# A nanobody against a STAS domain

The target is a STAS domain-containing protein from an unclassified Candidatus Rokubacteria bacterium. The sequence may represent just one of its domains.

Target sequence: MLRIEPVETSIGDCVLRLEGEVVGPWVAEIRRSCDQALATGARLTLELTDVTFIDRAGVELFRQLMRAGVVVVNCSPFLQTQLGT

The binder is a nanobody of 124 residues, numbered sequentially along the chain and not by an antibody scheme.

Starting nanobody: QVQLQESGGGLVQAGGSLRLSCATSTHRIEYYTMAWFRQAPGKEREFVAVLTALGRRTDYANSVKNRFTISRDNAKNTVYLQMNSLKPEDTAVYYCAARRGLGNYGLPESYDNWGQGTQVTVSS

Co-folded model of the target and the binder:
């Protein structure tokens, strides 16, 4: 189960807090939420403090988002290794 | 490039307190992982405390737990290190560091923005 929570921020910034497991259909839901945020022109940050697991499709999604300029913060050391940072 | 400036260092007697500040006018530190490191003469720069991006978590070196507190004031764009019950072993140059994005919070090489440092000297 994954929770995607918009966090109140300054104008021009968007923070999406993720909590739980990034698996299966939740990967597509994260992509949709990120696309919506990016369509507004906001600077997007993904906050992963409470993410416990990311499947292979999720890893690829986060790598694609980071290459596109999305900032990812607060991931566990184990998951950071999987993201290639 | 985040331009960090530390202040608040000085000479203090053992058992005393000091508050270090780290500020910048160039970036919003709220979105950065902010850390304090220190370096005593002849030693490597060592981790002291961290406040992760967006204020989600803090962590401390075992040697300073329950004596030091890291905090942030977003309105002043400033990070603080409150140092209580100071000991001669705390004598060092203290550095503020910042990182945007992912990294190992305890390693100096994970930070690409550093202040110039402020001297803290604790006399017996």
């Amino acid at each position: 189960m994954l929770r995607i929570e918009p966090v109140e921020t300054s104008i021009g910034d968007c923070v999406l807090r993720l909590e739980g497991e990034v698996v299966g259909p939740w990967v597509a839901e994260i992509r949709r939420s990120c696309d919506q945020a990016l369509a507004t022109g906001a600077r997007l940050t993904l906050e992963l403090t409470d993410v416990t697991f990311i499947d292979r499709a999720g890893v690829e999604l986060f790598r694609q988002l980071m290459r596109a300029g999305v900032v990812v913060v607060n991931c566990s050391p184990f998951l950071q290794t999987q993201l290639g940072t | 490039q985040v331009q960090l400036q530390e202040s608040g260092g000085g000479l203090v007697q053992a058992g005393g307190s000091l508050r270090l500040s780290c500020a910048t006018s160039t970036h919003r530190i709220e979105y950065y992982t902010m850390a304090w490191f220190r370096q005593a003469p002849g030693k490597e720069r060592e981790f002291v405390a961290v406040l992760t991006a967006l204020g989600r978590r803090t962590d401390y070196a075992n040697s300073v737990k329950n004596r030091f507190t890291i905090s942030r004031d977003n309105a002043k764009n400033t990070v603080y290190l409150q140092m209580n019950s100071l000991k001669p072993e705390d004598t060092a140059v203290y550095y503020c560091a910042a990182r945007r994005g992912l990294g190992n919070y305890g390693l100096p090489e994970s930070y690409d923005n550093w202040g110039q440092g402020t001297q803290v000297t604790v006399s017996s």

The site on the target spans strand residues, including the charged D13, R17, R43 and E47 and the valines V15 and V71 to V73. It extends to loop residues such as T49, D50 and N74, and to helical ones such as M66 and Q80.

All structures and binding outcomes here come from prediction, and none has been measured. Each step places one or two mutations in the parent sequence, the best design so far, and is compared with that parent.

## CDR2 and CDR3 along the target's valines

Step 1 is A53→T in CDR2. The binder's alanine rests against target V73 and has a backbone hydrogen bond with N74. The predicted effect is strongly negative, and no reliable complex emerges. Threonine branches right next to the backbone, so it may crowd a close approach to the target.

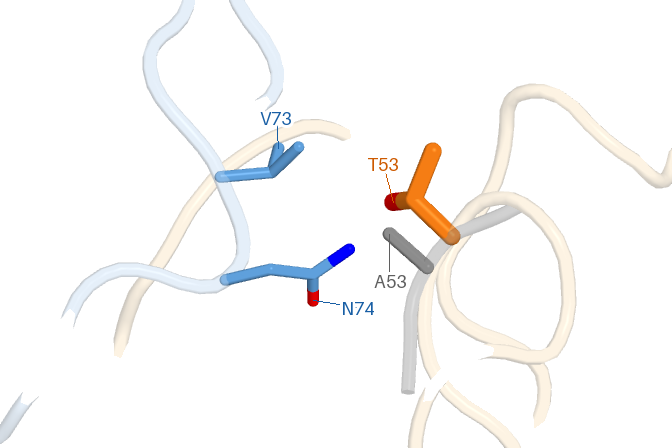
A53→T beside target V73 and N74, with the old side chain in gray, the new one in orange and target residues in blue. Throughout, dashed lines are the polar contacts of just the one model drawn; the description keeps to bonds found in a majority of the models.

Step 2 makes R100→L in CDR3, where the arginine lies against target V71. This variant ranks far lower, and its placement is uncertain. A hydrophobic residue might seem a natural partner for valine, but leucine may have the wrong shape or lack a polar group that the position needs.

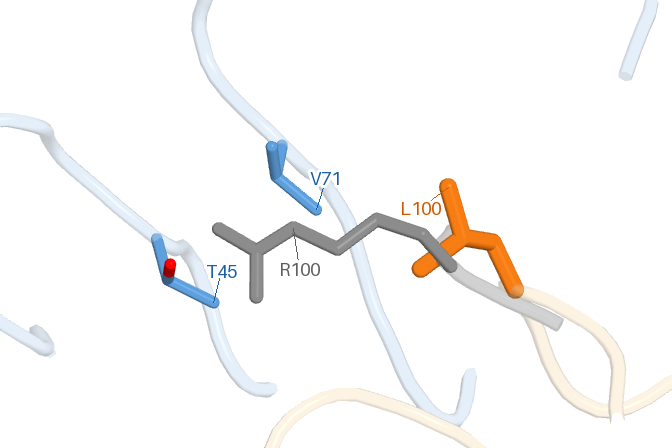
R100→L near target T45 and V71.

Step 3 tests A53→L, again replacing the alanine that meets target V73 and N74. The nanobody is predicted to bind much worse and has no dependable pose. Together with the threonine result, this suggests there is little room beyond a methyl group.

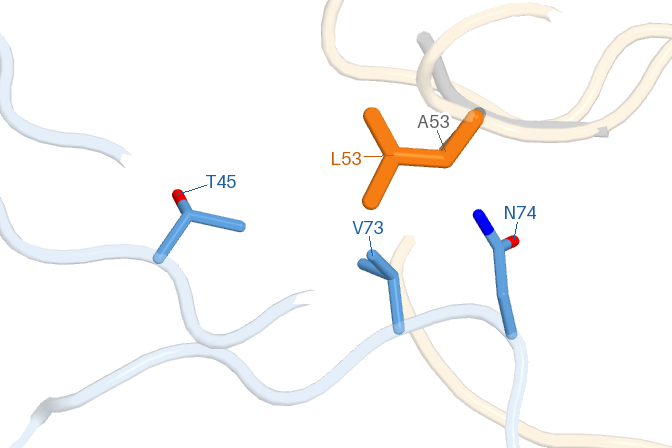
A53→L, laid onto the earlier design's pose, with target T45, V73 and N74.

Step 4 combines L54→F and G103→P. The leucine sits against target V15 and E47, while the glycine backbone hydrogen-bonds to Q80. The pair ranks far lower, with no convincing docked structure. The larger ring could overfill its space, or proline could constrain CDR3, and the two possibilities cannot be separated.

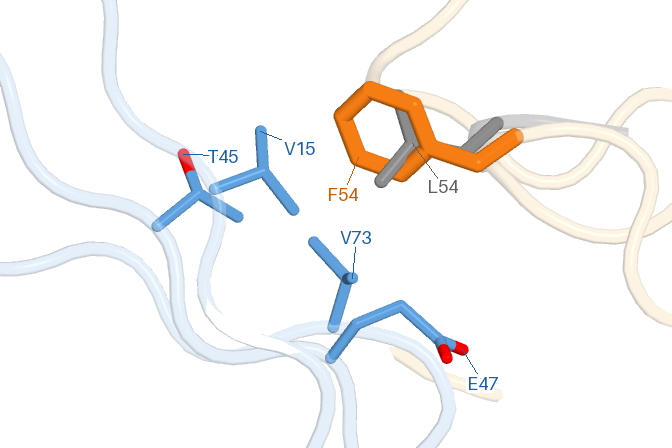
L54→F among target V15, T45, E47 and V73.

## CDR1 and CDR3 on either side of the site

Step 5 pairs E30→R in CDR1 with R100→H. The glutamate has no consistent target contact, and the arginine leans on target V71. The predicted effect is strongly positive, and this becomes the parent sequence.

H100 keeps the V71 contact, while R30 only grazes target E8. Binder R28 now lies against target R43, despite their like charges, and loses its hydrogen bond to S10. The hydrogen bond from Y31 to target D13 and the contact from L102 to target T85 also disappear. Removing a negative charge near E8 could help, as could a more compact polar side chain at position 100, but neither mutation can claim the gain alone.

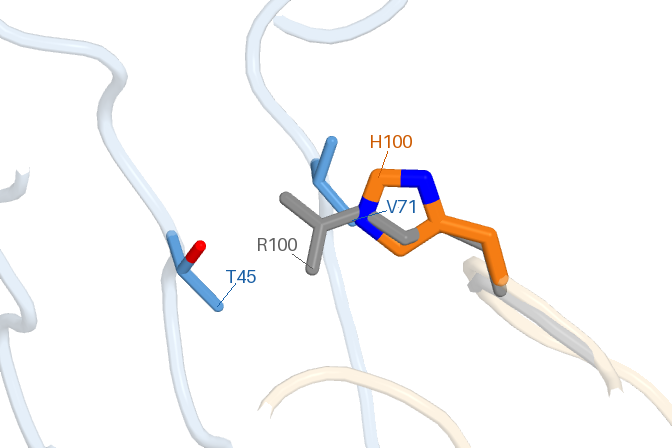
R100→H next to target T45 and V71.

Step 6 introduces Y31→K and L102→M. The tyrosine touches target D13 and V15. The leucine contacts V72, V73, C75 and Q80, and forms a backbone-to-backbone hydrogen bond with V72. The variant is predicted to bind worse.

K31 makes salt bridges with target E8 and D13 and still meets V15. M102 keeps the backbone bond and reaches M66, L83 and T85, though it leaves V73. These attractive-looking contacts do not explain the decline, so added contacts alone are a poor guide.

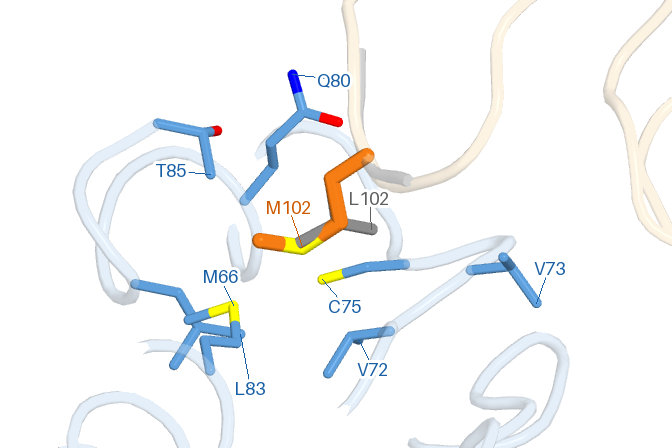
L102→M surrounded by target M66, V72, V73, C75, Q80, L83 and T85.

In step 7, L102→Y replaces that same leucine beside target V72, and N104→V replaces an asparagine that just brushes Q80. The design ranks far lower and cannot be placed with confidence. Tyrosine may be too bulky for the leucine's space, although the valine could also be responsible.

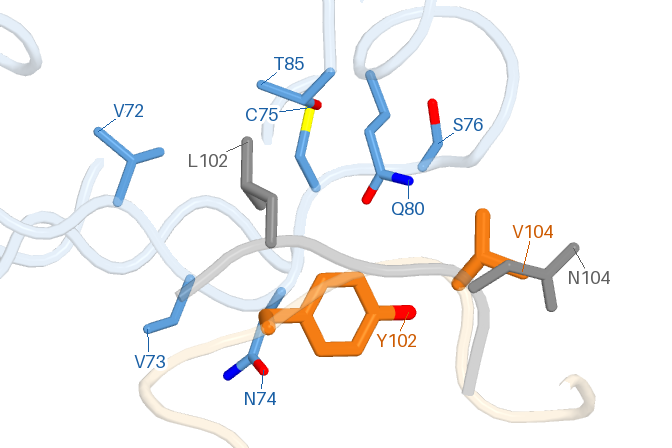
L102→Y and N104→V, laid onto the earlier design's pose, near target V72 to S76, Q80 and T85.

Step 8 brings together R28→Y and G101→A. The arginine forms a salt bridge with target D13 and lies against R43, while the glycine skims V71 to V73. The predicted effect is large and negative, leaving the pose unresolved. Tyrosine cannot form the salt bridge, and even a methyl group at position 101 might push the loop off the target's strand.

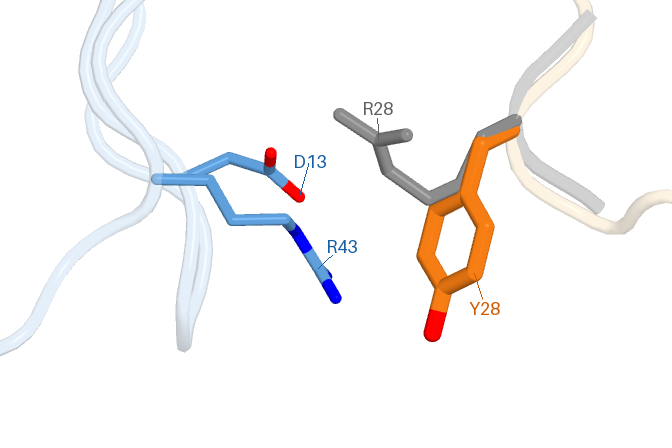
R28→Y, laid onto the earlier design's pose, beside target D13 and R43.

## The CDR3 loop and its neighbors

Step 9 is A53→G with G101→D. The alanine contacts target V73 and N74, and the glycine passes lightly over V71 to V73. This combination is predicted to bind much worse and yields no trustworthy complex. It plausibly sacrifices a useful methyl group while forcing a charge against valines, but either change might suffice.

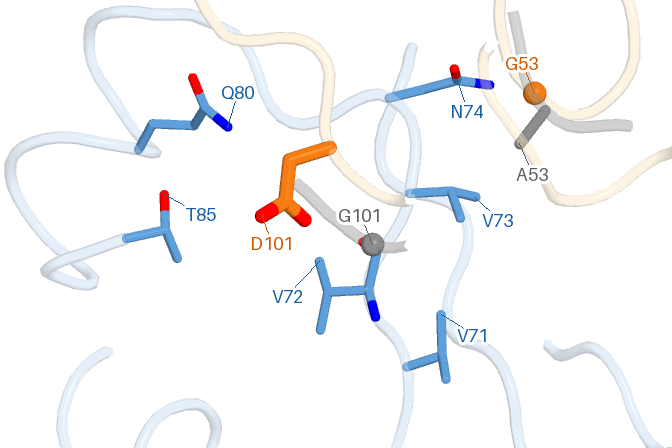
A53→G and G101→D with target V71 to N74, Q80 and T85.

Step 10 makes the single mutation R99→F, at a CDR3 position with no lasting target contact. It ranks far higher and is carried forward into the parent sequence.

The phenylalanine has no lasting target contact either. However, binder L102 now reaches target M66 and gives up V73 and C75. The benefit is therefore probably indirect: the aromatic ring may support a favorable loop shape, or removing the charge may help.

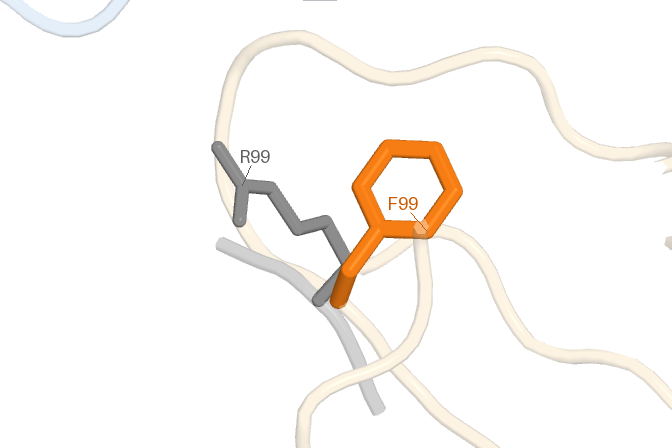
R99→F, with no target residue close enough to be drawn.

Step 11 applies R28→S and N104→D. The arginine pairs with target D13 and contacts R43, while the asparagine lies at the fringe of P77 and Q80. The predicted effect is negative.

S28 has no steady partner, and D104 settles against target P77. Binder R30 gains a hydrogen bond to the backbone of target E8, and Y31 gains one to D13, but L102 loses both M66 and its backbone bond to V72. The new contacts apparently do not make up for that loss and the missing salt bridge.

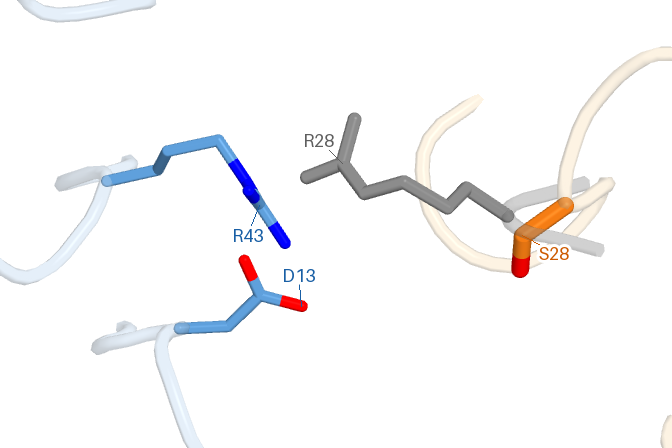
R28→S near target D13 and R43.

Step 12 combines the reversion H100→R with G103→P. The histidine rests on target V71, and the glycine backbone bonds to Q80. The result ranks far lower.

Both contacts survive, and binder Y31 picks up target V15. L102, however, shifts toward V73 and N74, losing M66 and the V72 backbone bond. A reshaped CDR3 is a likely cause, though this does not isolate the value of histidine.

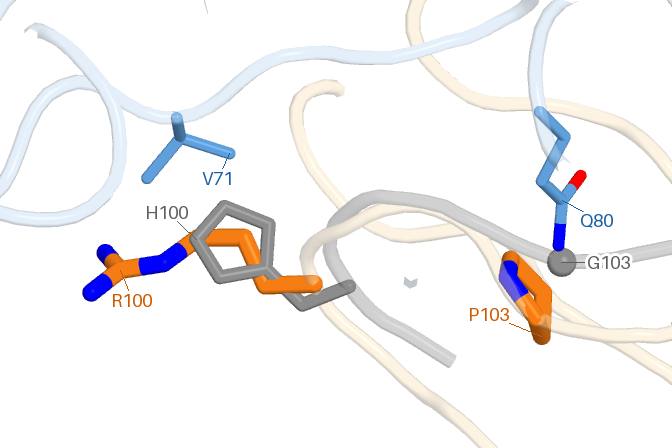
H100→R and G103→P beside target V71 and Q80.

Step 13 tests L54→V and G101→R. The leucine lies on target V15 and E47, and the glycine barely meets V71 to V73. The nanobody is predicted to bind much worse, with no well-defined pose. Valine may fall short of the leucine's partners, and arginine may not fit at position 101. Every replacement of G101 has accompanied a large decline, but always alongside another mutation.

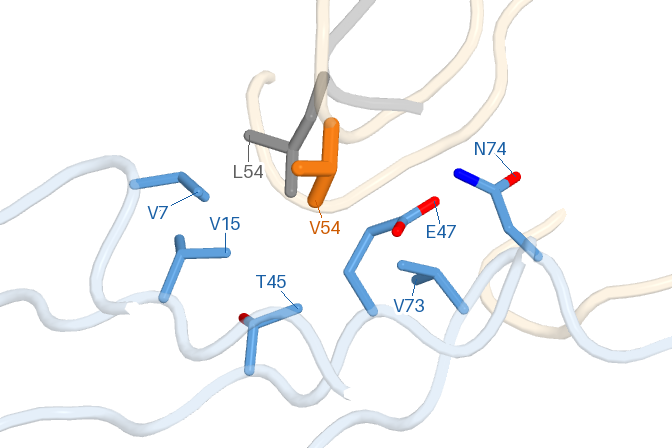
L54→V with target V7, V15, T45, E47, V73 and N74.

Step 14 is T33→V, at a CDR1 threonine in slight contact with target N74. The predicted effect is about neutral, and the parent stays. The similarly shaped valine grazes N74 too, suggesting that the hydroxyl matters little. Elsewhere, binder R30 gains a hydrogen bond to target S10 and L102 loses its backbone bond to V72, so losing that bond is not always costly.

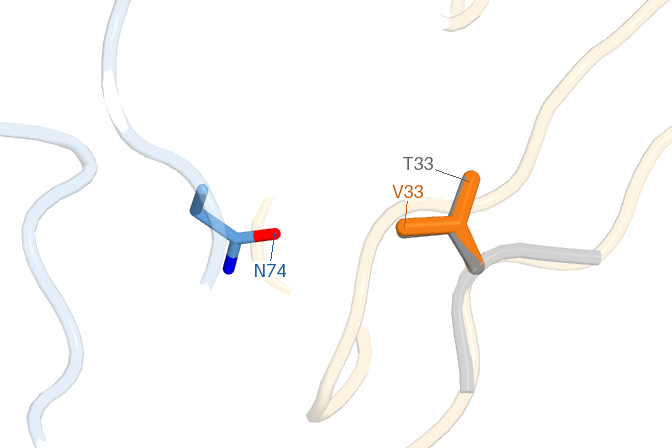
T33→V beside target N74.

## The charged residues and the contact at Q80

Step 15 makes R28→L and R56→F. R28 pairs with target D13 and touches R43. R56, in CDR2, forms salt bridges with E47 and D50 and lies against T49 and the like-charged R17. The predicted effect is strongly negative.

L28 only brushes R43, and F56 rests on R17 and E47. Binder R30 gains a salt bridge with target E8, while Y31 loses D13 and L102 loses its V72 backbone bond. Stripping charge pairs from both loops probably outweighs any relief from repulsion.

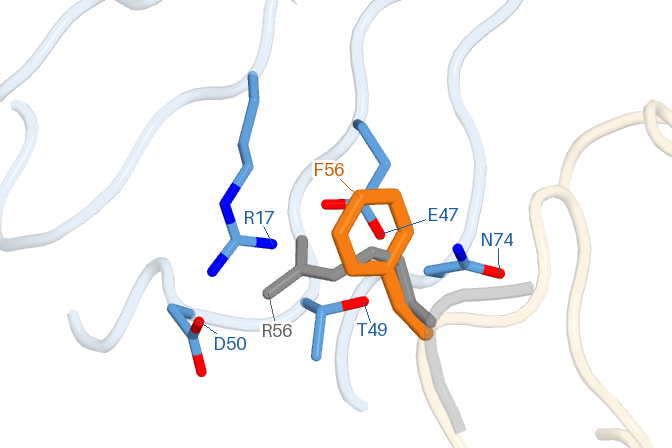
R56→F among target R17, E47, T49, D50 and N74.

Step 16 changes that arginine alone, with R56→S replacing the partner of target E47 and D50. The variant ranks lower. Serine hydrogen-bonds to E47 and touches T49, which seems only a partial substitute for the salt bridges.

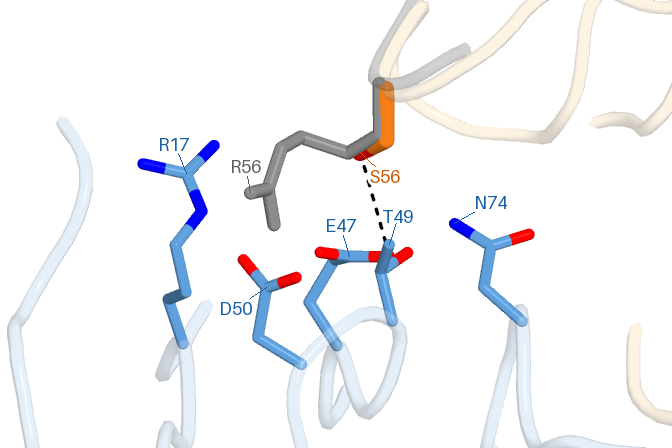
R56→S with target R17, E47, T49, D50 and N74.

Step 17 is R56→K, which keeps a positive charge where arginine bridges target E47 and D50. It is predicted to bind much worse. Lysine retains the D50 salt bridge and touches E47 and T49, but it no longer pairs with E47 and still sits near R17. Charge alone is evidently insufficient. A polar bond to E47, which arginine and serine both offer, may be what counts.

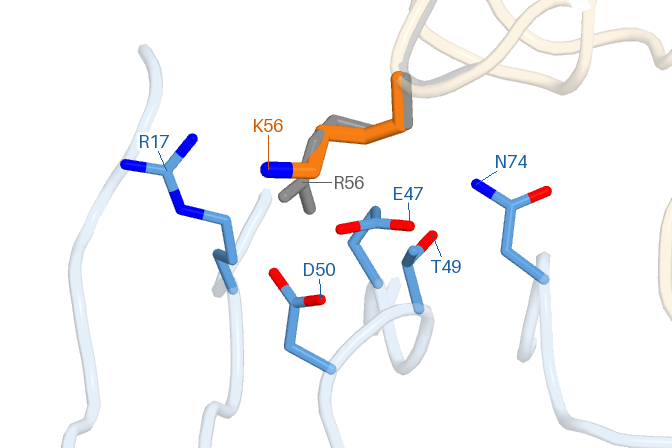
R56→K near target R17, E47, T49, D50 and N74.

Step 18 introduces Y31→E, where the tyrosine lies against target D13. The predicted effect is negative. Glutamate forms a salt bridge with target R43 but also approaches the negative D13, and binder L102 loses its backbone bond to V72. Lysine here also accompanied a decline, so a neutral ring may suit this mixed-charge surface better than either charge.

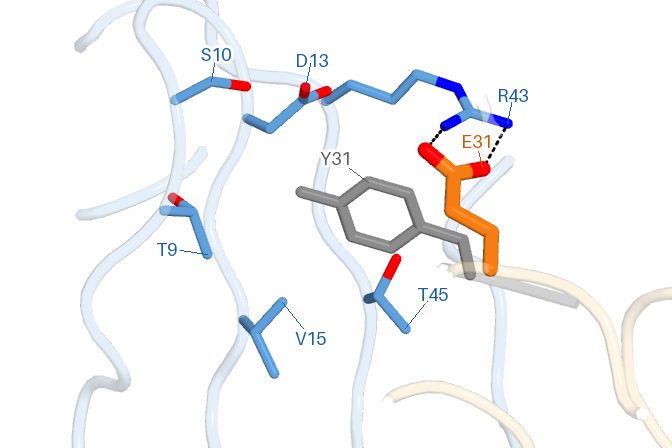
Y31→E with target T9, S10, D13, V15, R43 and T45.

Step 19 is G103→Y, at the glycine whose backbone bonds to target Q80. The design ranks far lower, and its binding mode is uncertain. The loop may need glycine's small size or backbone freedom, which would also fit the results with proline.

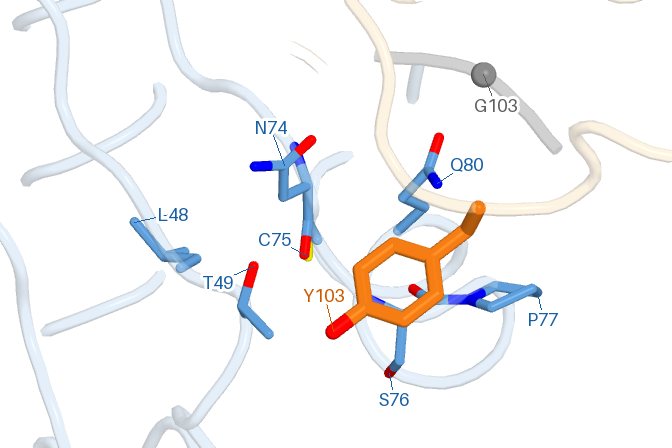
G103→Y, laid onto the earlier design's pose, near target L48, T49, N74 to P77 and Q80.

## The whole interface

The best design is the one from step 10, carrying E30→R, R99→F and R100→H. It ranks far higher than the starting nanobody, and its interface is predicted with confidence.

Final nanobody: QVQLQESGGGLVQAGGSLRLSCATSTHRIRYYTMAWFRQAPGKEREFVAVLTALGRRTDYANSVKNRFTISRDNAKNTVYLQMNSLKPEDTAVYYCAAFHGLGNYGLPESYDNWGQGTQVTVSS

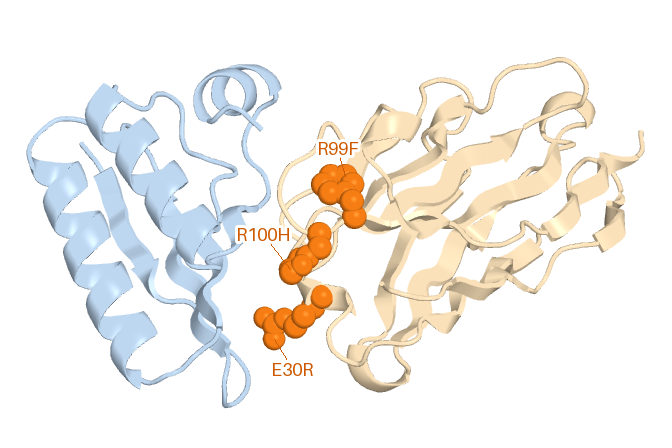
The final complex, with the target in pale blue, the binder in pale orange and side chains that differ from the start as orange spheres.

In CDR1, the predictions favor R28 paired with target D13 and a neutral aromatic Y31 beside it. In CDR2, they favor a small A53 against target V73, L54 on V15 and E47, and specifically arginine at position 56 to bridge E47 and D50. Binder R57 also touches target T49, but is never varied.

In CDR3, they favor H100 on target V71, introduced together with R30, and F99 away from direct contact. L102 lies against target M66, V72, Q80 and T85 and bonds to the V72 backbone. It is flanked by glycines, with the backbone of G103 bonding to Q80.

The predictions argue against extra bulk at binder positions 53 and 103, leucine at 100, a negative charge at 31 and replacing R56. The case for keeping R28, L54, G101 and L102 is less direct, because it rests on paired mutations.